Engineer: The target is UPF0122 protein SAMN05216508_10480, from Eubacterium: MEDIVKESLLFDFYGNLLTEKMRRVTELYNEDNLSLAEIAEQEGISRAAVHDRLQKAQQKLEAYESKLGLVARFVENGRAAMRIAALTEEIGRERTDDPDLNGKLREIRELVAVISG

The starting design is a 68-residue minibinder: MNLSPRIKFQIKNEVEIYRRLLSLVDKAGGKEKAEYKKVLRGIEEYMDRFAKENGLTFNDLLEIAEAL

Folding the sequences together gives this model.
């Protein structure tokens, strides 16, 4: 999973732990796609202060992820399920002459979707 | 309800994270419990957005994960 998706999940899972000021600039930067200059003008602070606040917000989100690991678990579960699905499709294409095997492969893919995500 | 296997997988993954955090909140005390409750709220908001995008409610996610 790409780093952009991971950073979005960090904010989604842990963002309520940020101060209001940290959360505000992080939302403007990540969700509203404002530049540092635009955020600085809107919030009435310097560009350096915006950068510092964003950096401290990211450090705090990562500190909680280091403690709890929820984003890593969520991402790893998704990667494993996608890899299993890809492998079972690949095997099925190689053995199209075996309907019993392909039935079992379909069942495996469905169970992965049900169990772990 | 005709959910794709990929959506069902995502529901299960989200509900597992949610249940893990519920357990952490239940076992924690004091300041740690308050912090975990804030994380729980963030995960609930994430799941609610996911549910709405798929024409579901938050409670639907819990029920689908339980039925699977």
């Amino acid at each position: 999973m790409e780093d952009i998706v991971k950073e979005s999940l960090l904010f989604d899972f842990y963002g309520n732990l940020l101060t209001e000021k940290m959360r505000r600039v992080t939302e403007l930067y990540n969700e509203d796609n404002l530049s540092l200059a635009e955020i600085a003008e809107q919030e009435g602070i310097s560009r350096a202060a915006v950068h510092d606040r964003l950096q401290k917000a990211q450090q705090k989100l990562e500190a909680y992820e280091s403690k709890l690991g929820l984003v890593a678990r969520f991402v790893e579960n998704g990667r494993a399920a996608m890899r299993i699905a890809a492998l079972t499709e690949e095997i099925g294409r190689e053995r199209t002459d075996d309907p019993d095997l392909n039935g079992k492969l379909r069942e495996i893919r469905e169970l992965v979707a049900v169990i772990s995500g | 309800m005709n959910l794709s296997p990929r959506i069902k997988f995502q529901i299960k993954n989200e509900v597992e994270i949610y249940r893990r955090l519920l357990s952490l909140v239940d076992k924690a005390g004091g300041k740690e419990k308050a912090e975990y409750k804030k994380v729980l709220r963030g995960i609930e908001e994430y799941m609610d957005r996911f549910a709405k995008e798929n024409g579901l409610t938050f409670n639907d996610l819990l029920e689908i994960a339980e039925a699977l």

How does it sit?

Analyst: Every structure and outcome here is a model's prediction, not a measurement. Two binder helices lie against a helical surface. Helix 1 covers target Leu70, Arg73, Phe74, Asn77 and Ala81. Helix 2 covers target Phe13, Tyr14, Asn16 and Leu17, between salt bridges to target Lys67 and Asp12. This design is the template until a mutant improves on it.

Engineer: What does K12S do?

Analyst: It leaves predicted binding about the same. Binder Lys12 rests against target Ile115, whereas serine has no steady partner. Binder Glu16 gains a hydrogen bond to target Asn77, which may compensate. The template keeps lysine.

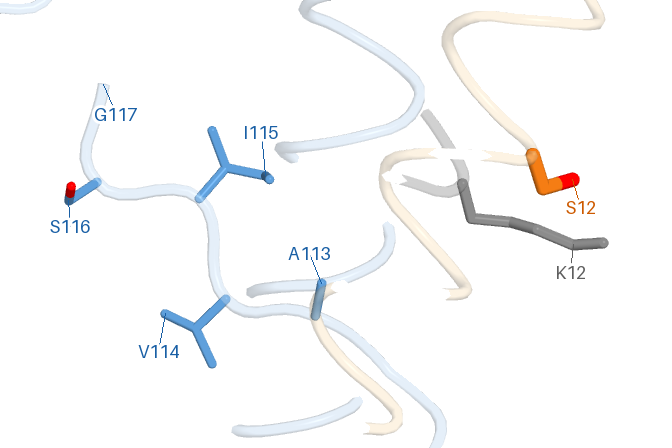
K12S is shown with the old side chain gray, the new one orange and target residues, including Ile115, blue. Dashes in these pictures mark polar contacts in a single prediction; the text goes by what most predictions agree on, which may be fewer bonds.

Engineer: And P5D+E14L+G42E+R49K?

Analyst: This mutant is far less likely to bind, by the model, and cannot be placed reliably. In the template, Pro5 has no steady contact, Glu14 lies against target Phe74, and Arg49 pairs with target Asp12. Binder Gly42 grazes target Asp12, Phe13 and Asn16, so glutamate could bring crowding and repulsion, but no substitution is isolated.

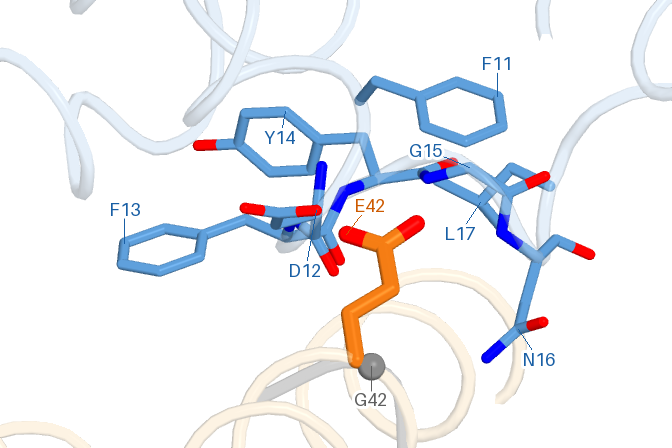
G42E is overlaid near target Asp12, Phe13 and Asn16.

Engineer: What about K38E?

Analyst: It is predicted to weaken binding greatly. Binder Lys38, on helix 2, nestles against target Asn16 and Leu17, with a backbone hydrogen bond to the former. The mutant has no dependable pose. Charge reversal may matter, though no lost salt bridge explains it.

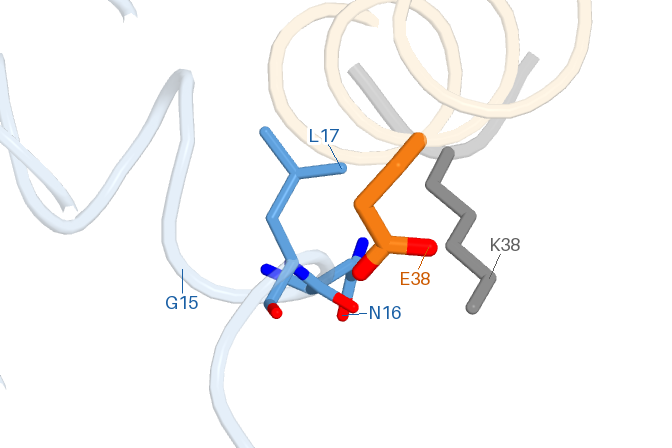
K38E is overlaid near target Asn16 and Leu17.

Engineer: How does I43Y fare?

Analyst: It comes out far behind in the prediction. Binder Ile43 makes a nonpolar contact with target Phe13. Tyrosine may be too bulky or polar there, although the mutant's placement is uncertain.

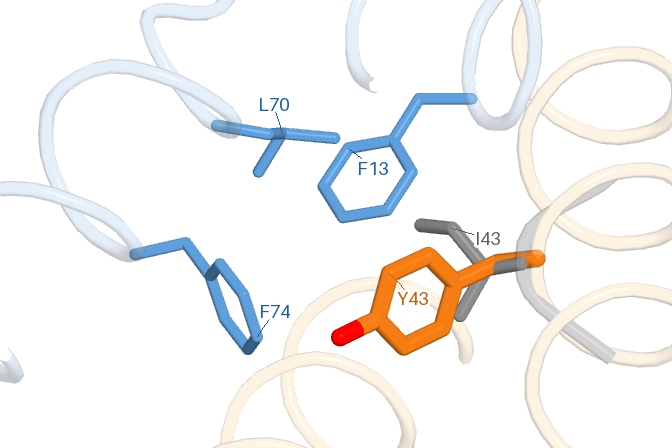
I43Y is overlaid near target Phe13, Leu70 and Phe74.

Engineer: What happens with F9I+E14K+G42N+E45D?

Analyst: The result is a much poorer predicted binder, with no settled pose. The template's Phe9 and Glu14 meet target Ala81 and Phe74 respectively, while its Gly42 and Glu45 only skim the surface. Reversing a charge or enlarging the glycine could hurt, but the effects cannot be separated.

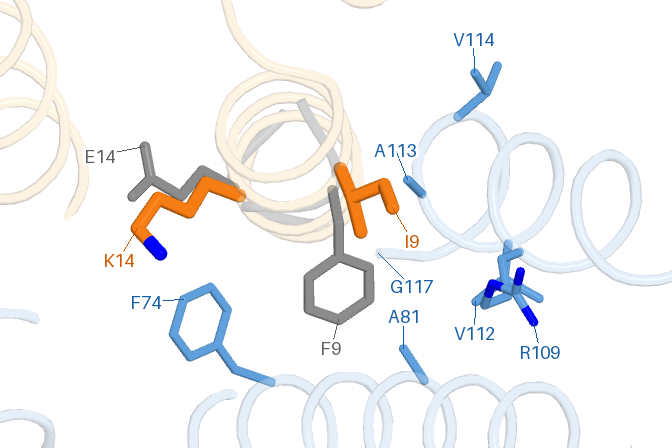
F9I and E14K are overlaid near target Ala81 and Phe74.

Engineer: And L21Q?

Analyst: It is predicted to diminish binding sharply, leaving no reliable arrangement. Binder Leu21, on helix 1, sits against target Leu70. A polar amide is presumably a poor replacement in that hydrophobic pairing.

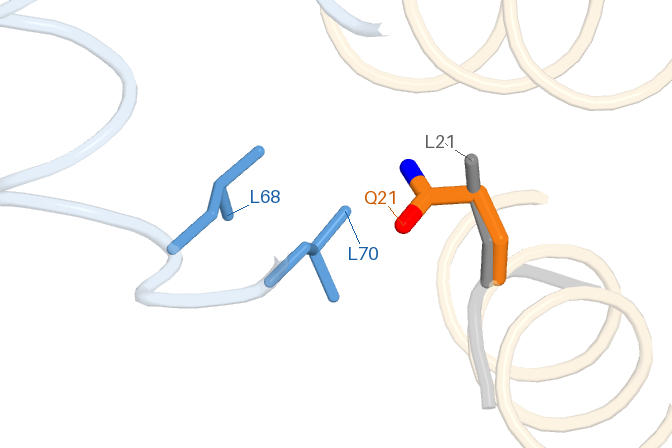
L21Q is overlaid near target Leu68 and Leu70.

Engineer: What of N13V+I17K+Y36F+G42R?

Analyst: It comes out behind in the prediction, and docks differently. Binder Asn13 hydrogen-bonds to target Asn77 and the backbone of Phe74; valine's side chain cannot, and meets target Phe13 instead. Binder position 17 leaves target Arg73 and Phe74, its lysine bonding to target Asn16 and the Phe13 backbone. Binder position 36 shifts from target Leu68 to Lys67, and the new Arg42 bonds to the backbone of target Leu17. Together, these contacts apparently fail to replace the old ones.

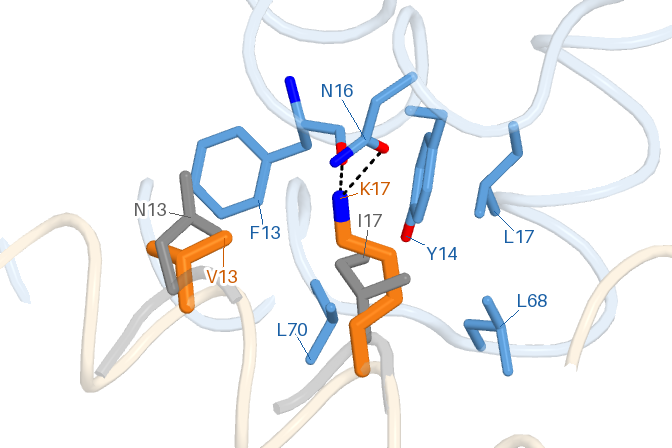
I17K and N13V are shown near target Phe13, Asn16 and Leu17, with the old binder laid onto the new pose.

Engineer: What does P5E do?

Analyst: By the model, it makes the design much less likely to bind, with no trustworthy pose. Binder Pro5, early in helix 1, has no steady target partner in this template, so the contacts do not explain the result.

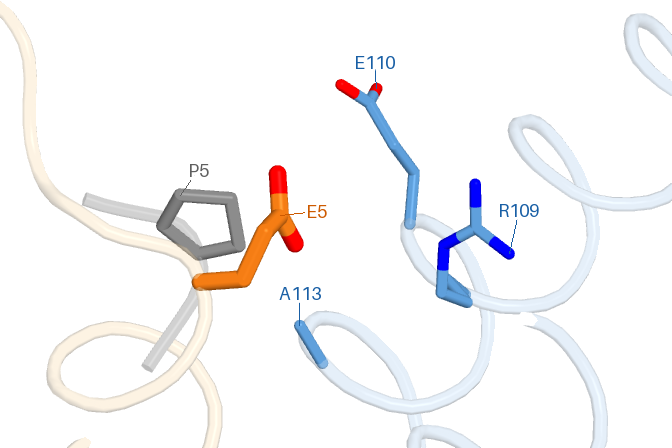
P5E is overlaid near target Arg109, Glu110 and Ala113.

Engineer: And K38R+V39L+R41N+Y46F?

Analyst: These are predicted to weaken binding severely, and the placement becomes unclear. Binder Val39 fits against target Tyr14 and Leu17, and binder Tyr46 spans target Leu9, Asp12, Phe13 and Phe74. The template's Lys38 holds target Asn16, which its Arg41 merely brushes. This face of helix 2 may need precise shapes, though no single substitution can be blamed.

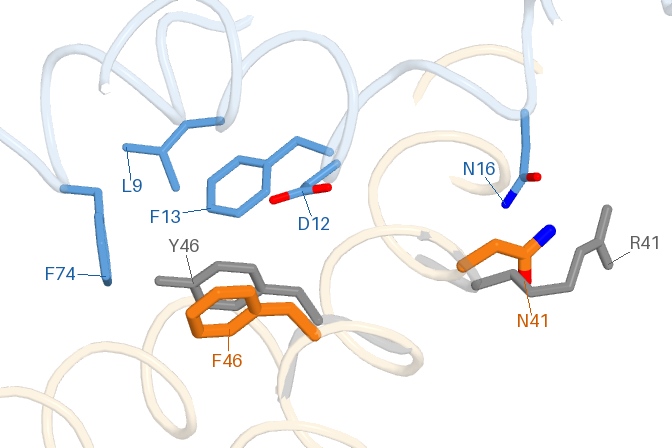
Y46F and R41N are overlaid near target Asp12, Phe13 and Asn16.

Engineer: How about N13E?

Analyst: It is a far poorer predicted binder and lacks a convincing pose. Glutamate is longer than binder Asn13, charged, and without a side-chain hydrogen-bond donor, so it probably cannot reproduce the bonds to target Phe74 and Asn77.

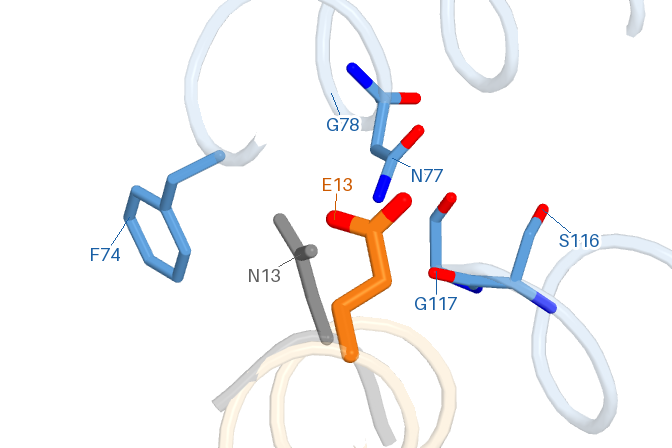
N13E is overlaid near target Phe74 and Asn77.

Engineer: And E16S?

Analyst: It is predicted to strengthen binding, and this mutant becomes the template. Binder Glu16, on helix 1, only grazes target Arg73 and Ser116. Serine tucks against target Ile115 and hydrogen-bonds to its backbone, perhaps because a small polar residue lets the target's tail approach.

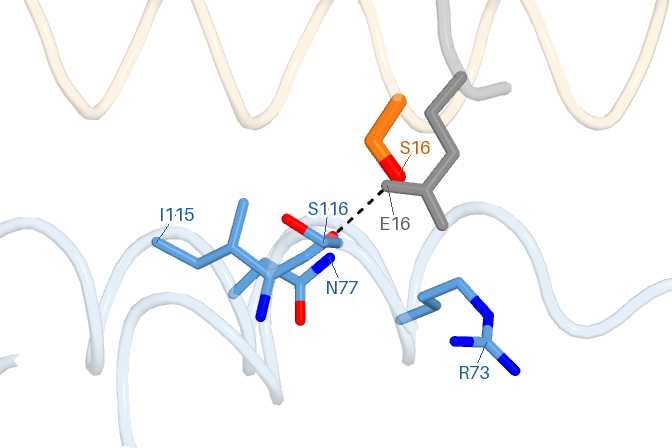
E16S is shown near target Arg73, Ile115 and Ser116.

Engineer: What comes of N13D+R20E+Y36F+K38R?

Analyst: It falls far behind the new template in the prediction, with no reliable pose. Binder Arg20 lies near the like-charged target Arg73, so glutamate looks complementary. Any benefit may be outweighed by losing the amide of binder Asn13, or by altering binder Tyr36 and Lys38; their shares are unknown.

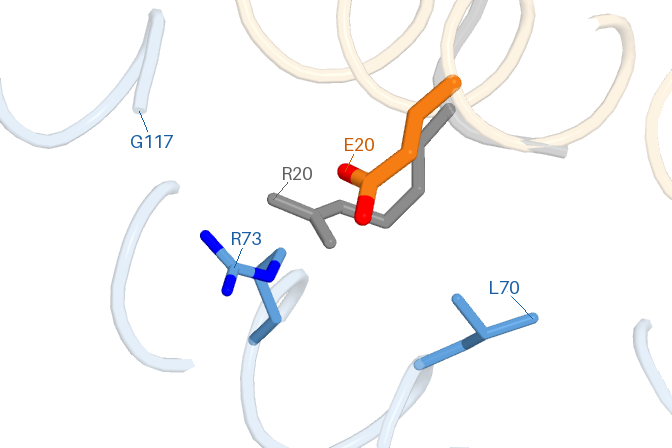
R20E is overlaid near target Leu70 and Arg73.

Engineer: What about K12L?

Analyst: It comes out about level in the prediction, so lysine stays. Binder Lys12 now touches target Val112 and Ile115, and leucine keeps only the latter. Together with K12S, this suggests a tolerant position.

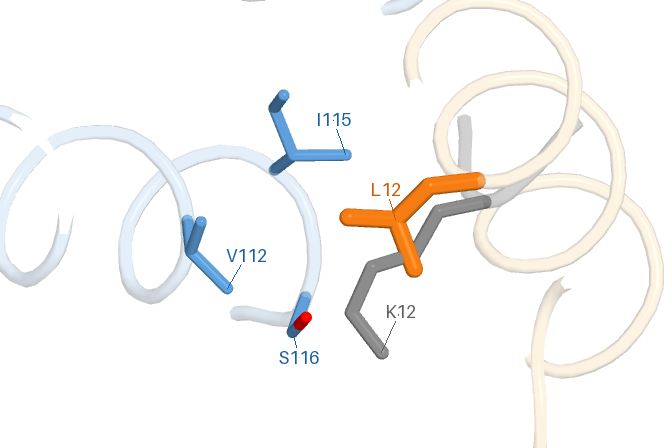
K12L is shown near target Val112 and Ile115.

Engineer: How does E35R fare?

Analyst: It is predicted to diminish binding greatly, and its placement is uncertain. Binder Glu35, on helix 2, lies against target Leu17 and Tyr64, hydrogen-bonding to the tyrosine. Arginine is longer and cannot accept that bond, which may explain the loss.

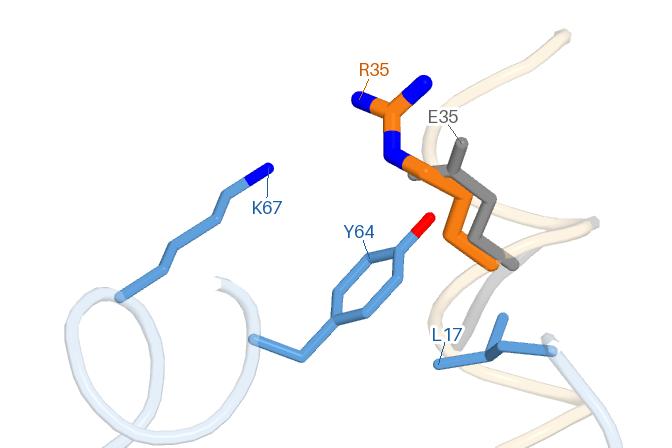
E35R is overlaid near target Leu17, Tyr64 and Lys67.

Engineer: And P5L+F9L+R41K+E45Q?

Analyst: This mutant is a better predicted binder and becomes the template, retaining E16S. In the preceding template, Pro5 touches target Ala85 and Thr88; leucine keeps Thr88, while binder Arg6 picks up Ala85. Binder Leu9 keeps phenylalanine's contacts with target Ala81 and Ile84 but drops Val112. Binder position 41 loosens against target Asn16, which position 45 still just skims, and binder Ser16 loses its bond to target Ile115. The leucines may suit this largely nonpolar patch, but the gain belongs to the whole set.

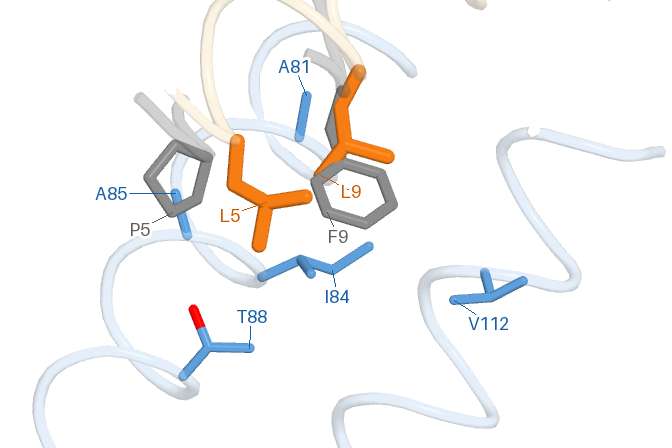
F9L and P5L are shown near target Ala81, Ile84, Ala85 and Thr88.

Engineer: What does I43Y do on this template?

Analyst: Again the mutant is far less likely to bind, by the model. Tyrosine still meets target Phe13, but binder Tyr46 loses target Leu9, while binder Lys12 gains target Ile115. The larger ring may disturb neighbouring packing.

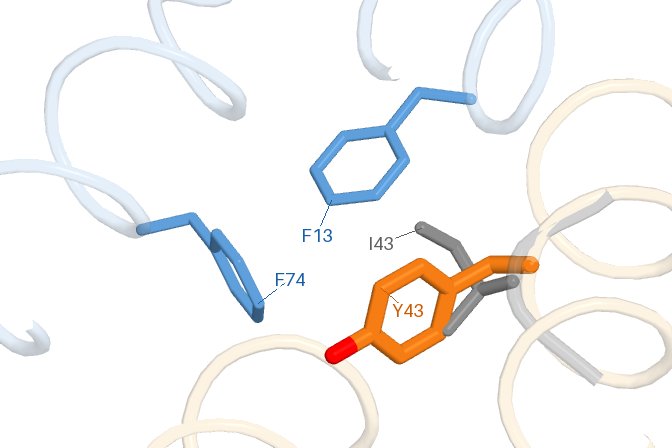
I43Y is shown near target Phe13 and Phe74.

Engineer: Which design is best overall?

Analyst: The one carrying P5L+F9L+E16S+R41K+E45Q, which comes out ahead of the start in the prediction and has a confidently modelled interface: MNLSLRIKLQIKNEVSIYRRLLSLVDKAGGKEKAEYKKVLKGIEQYMDRFAKENGLTFNDLLEIAEAL

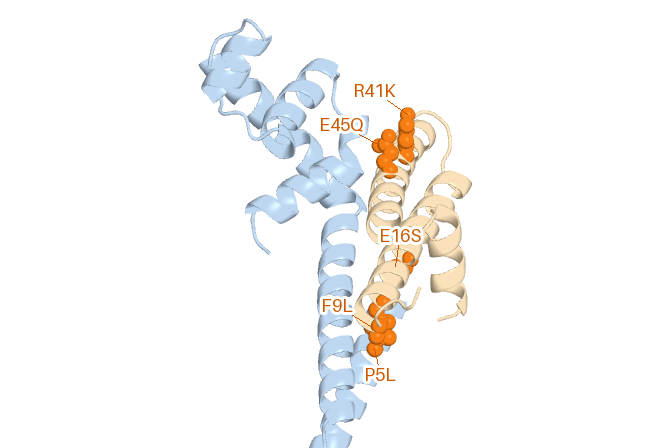
The final complex is shown with the target pale blue, the binder pale orange and side chains that differ from the start as orange spheres.

Engineer: What does this target want from a binder?

Analyst: On helix 1, the predictions favor binder Asn13, an amide for target Phe74 and Asn77, and hydrophobic binder Leu21 against target Leu70. They also favor a small serine at binder position 16 and, as part of a set, leucines at 5 and 9.

On helix 2, they favor binder Glu35 as an acceptor for target Tyr64, binder Lys38 beside target Asn16, and aliphatic binder Ile43 against target Phe13. The binder's Glu14, Ile17, Val39, Gly42 and Tyr46 seem worth keeping, though they change only in groups.

In the binder, the predictions argue against charge reversal at 35 or 38, glutamate at 5 or 13, glutamine at 21 and tyrosine at 43.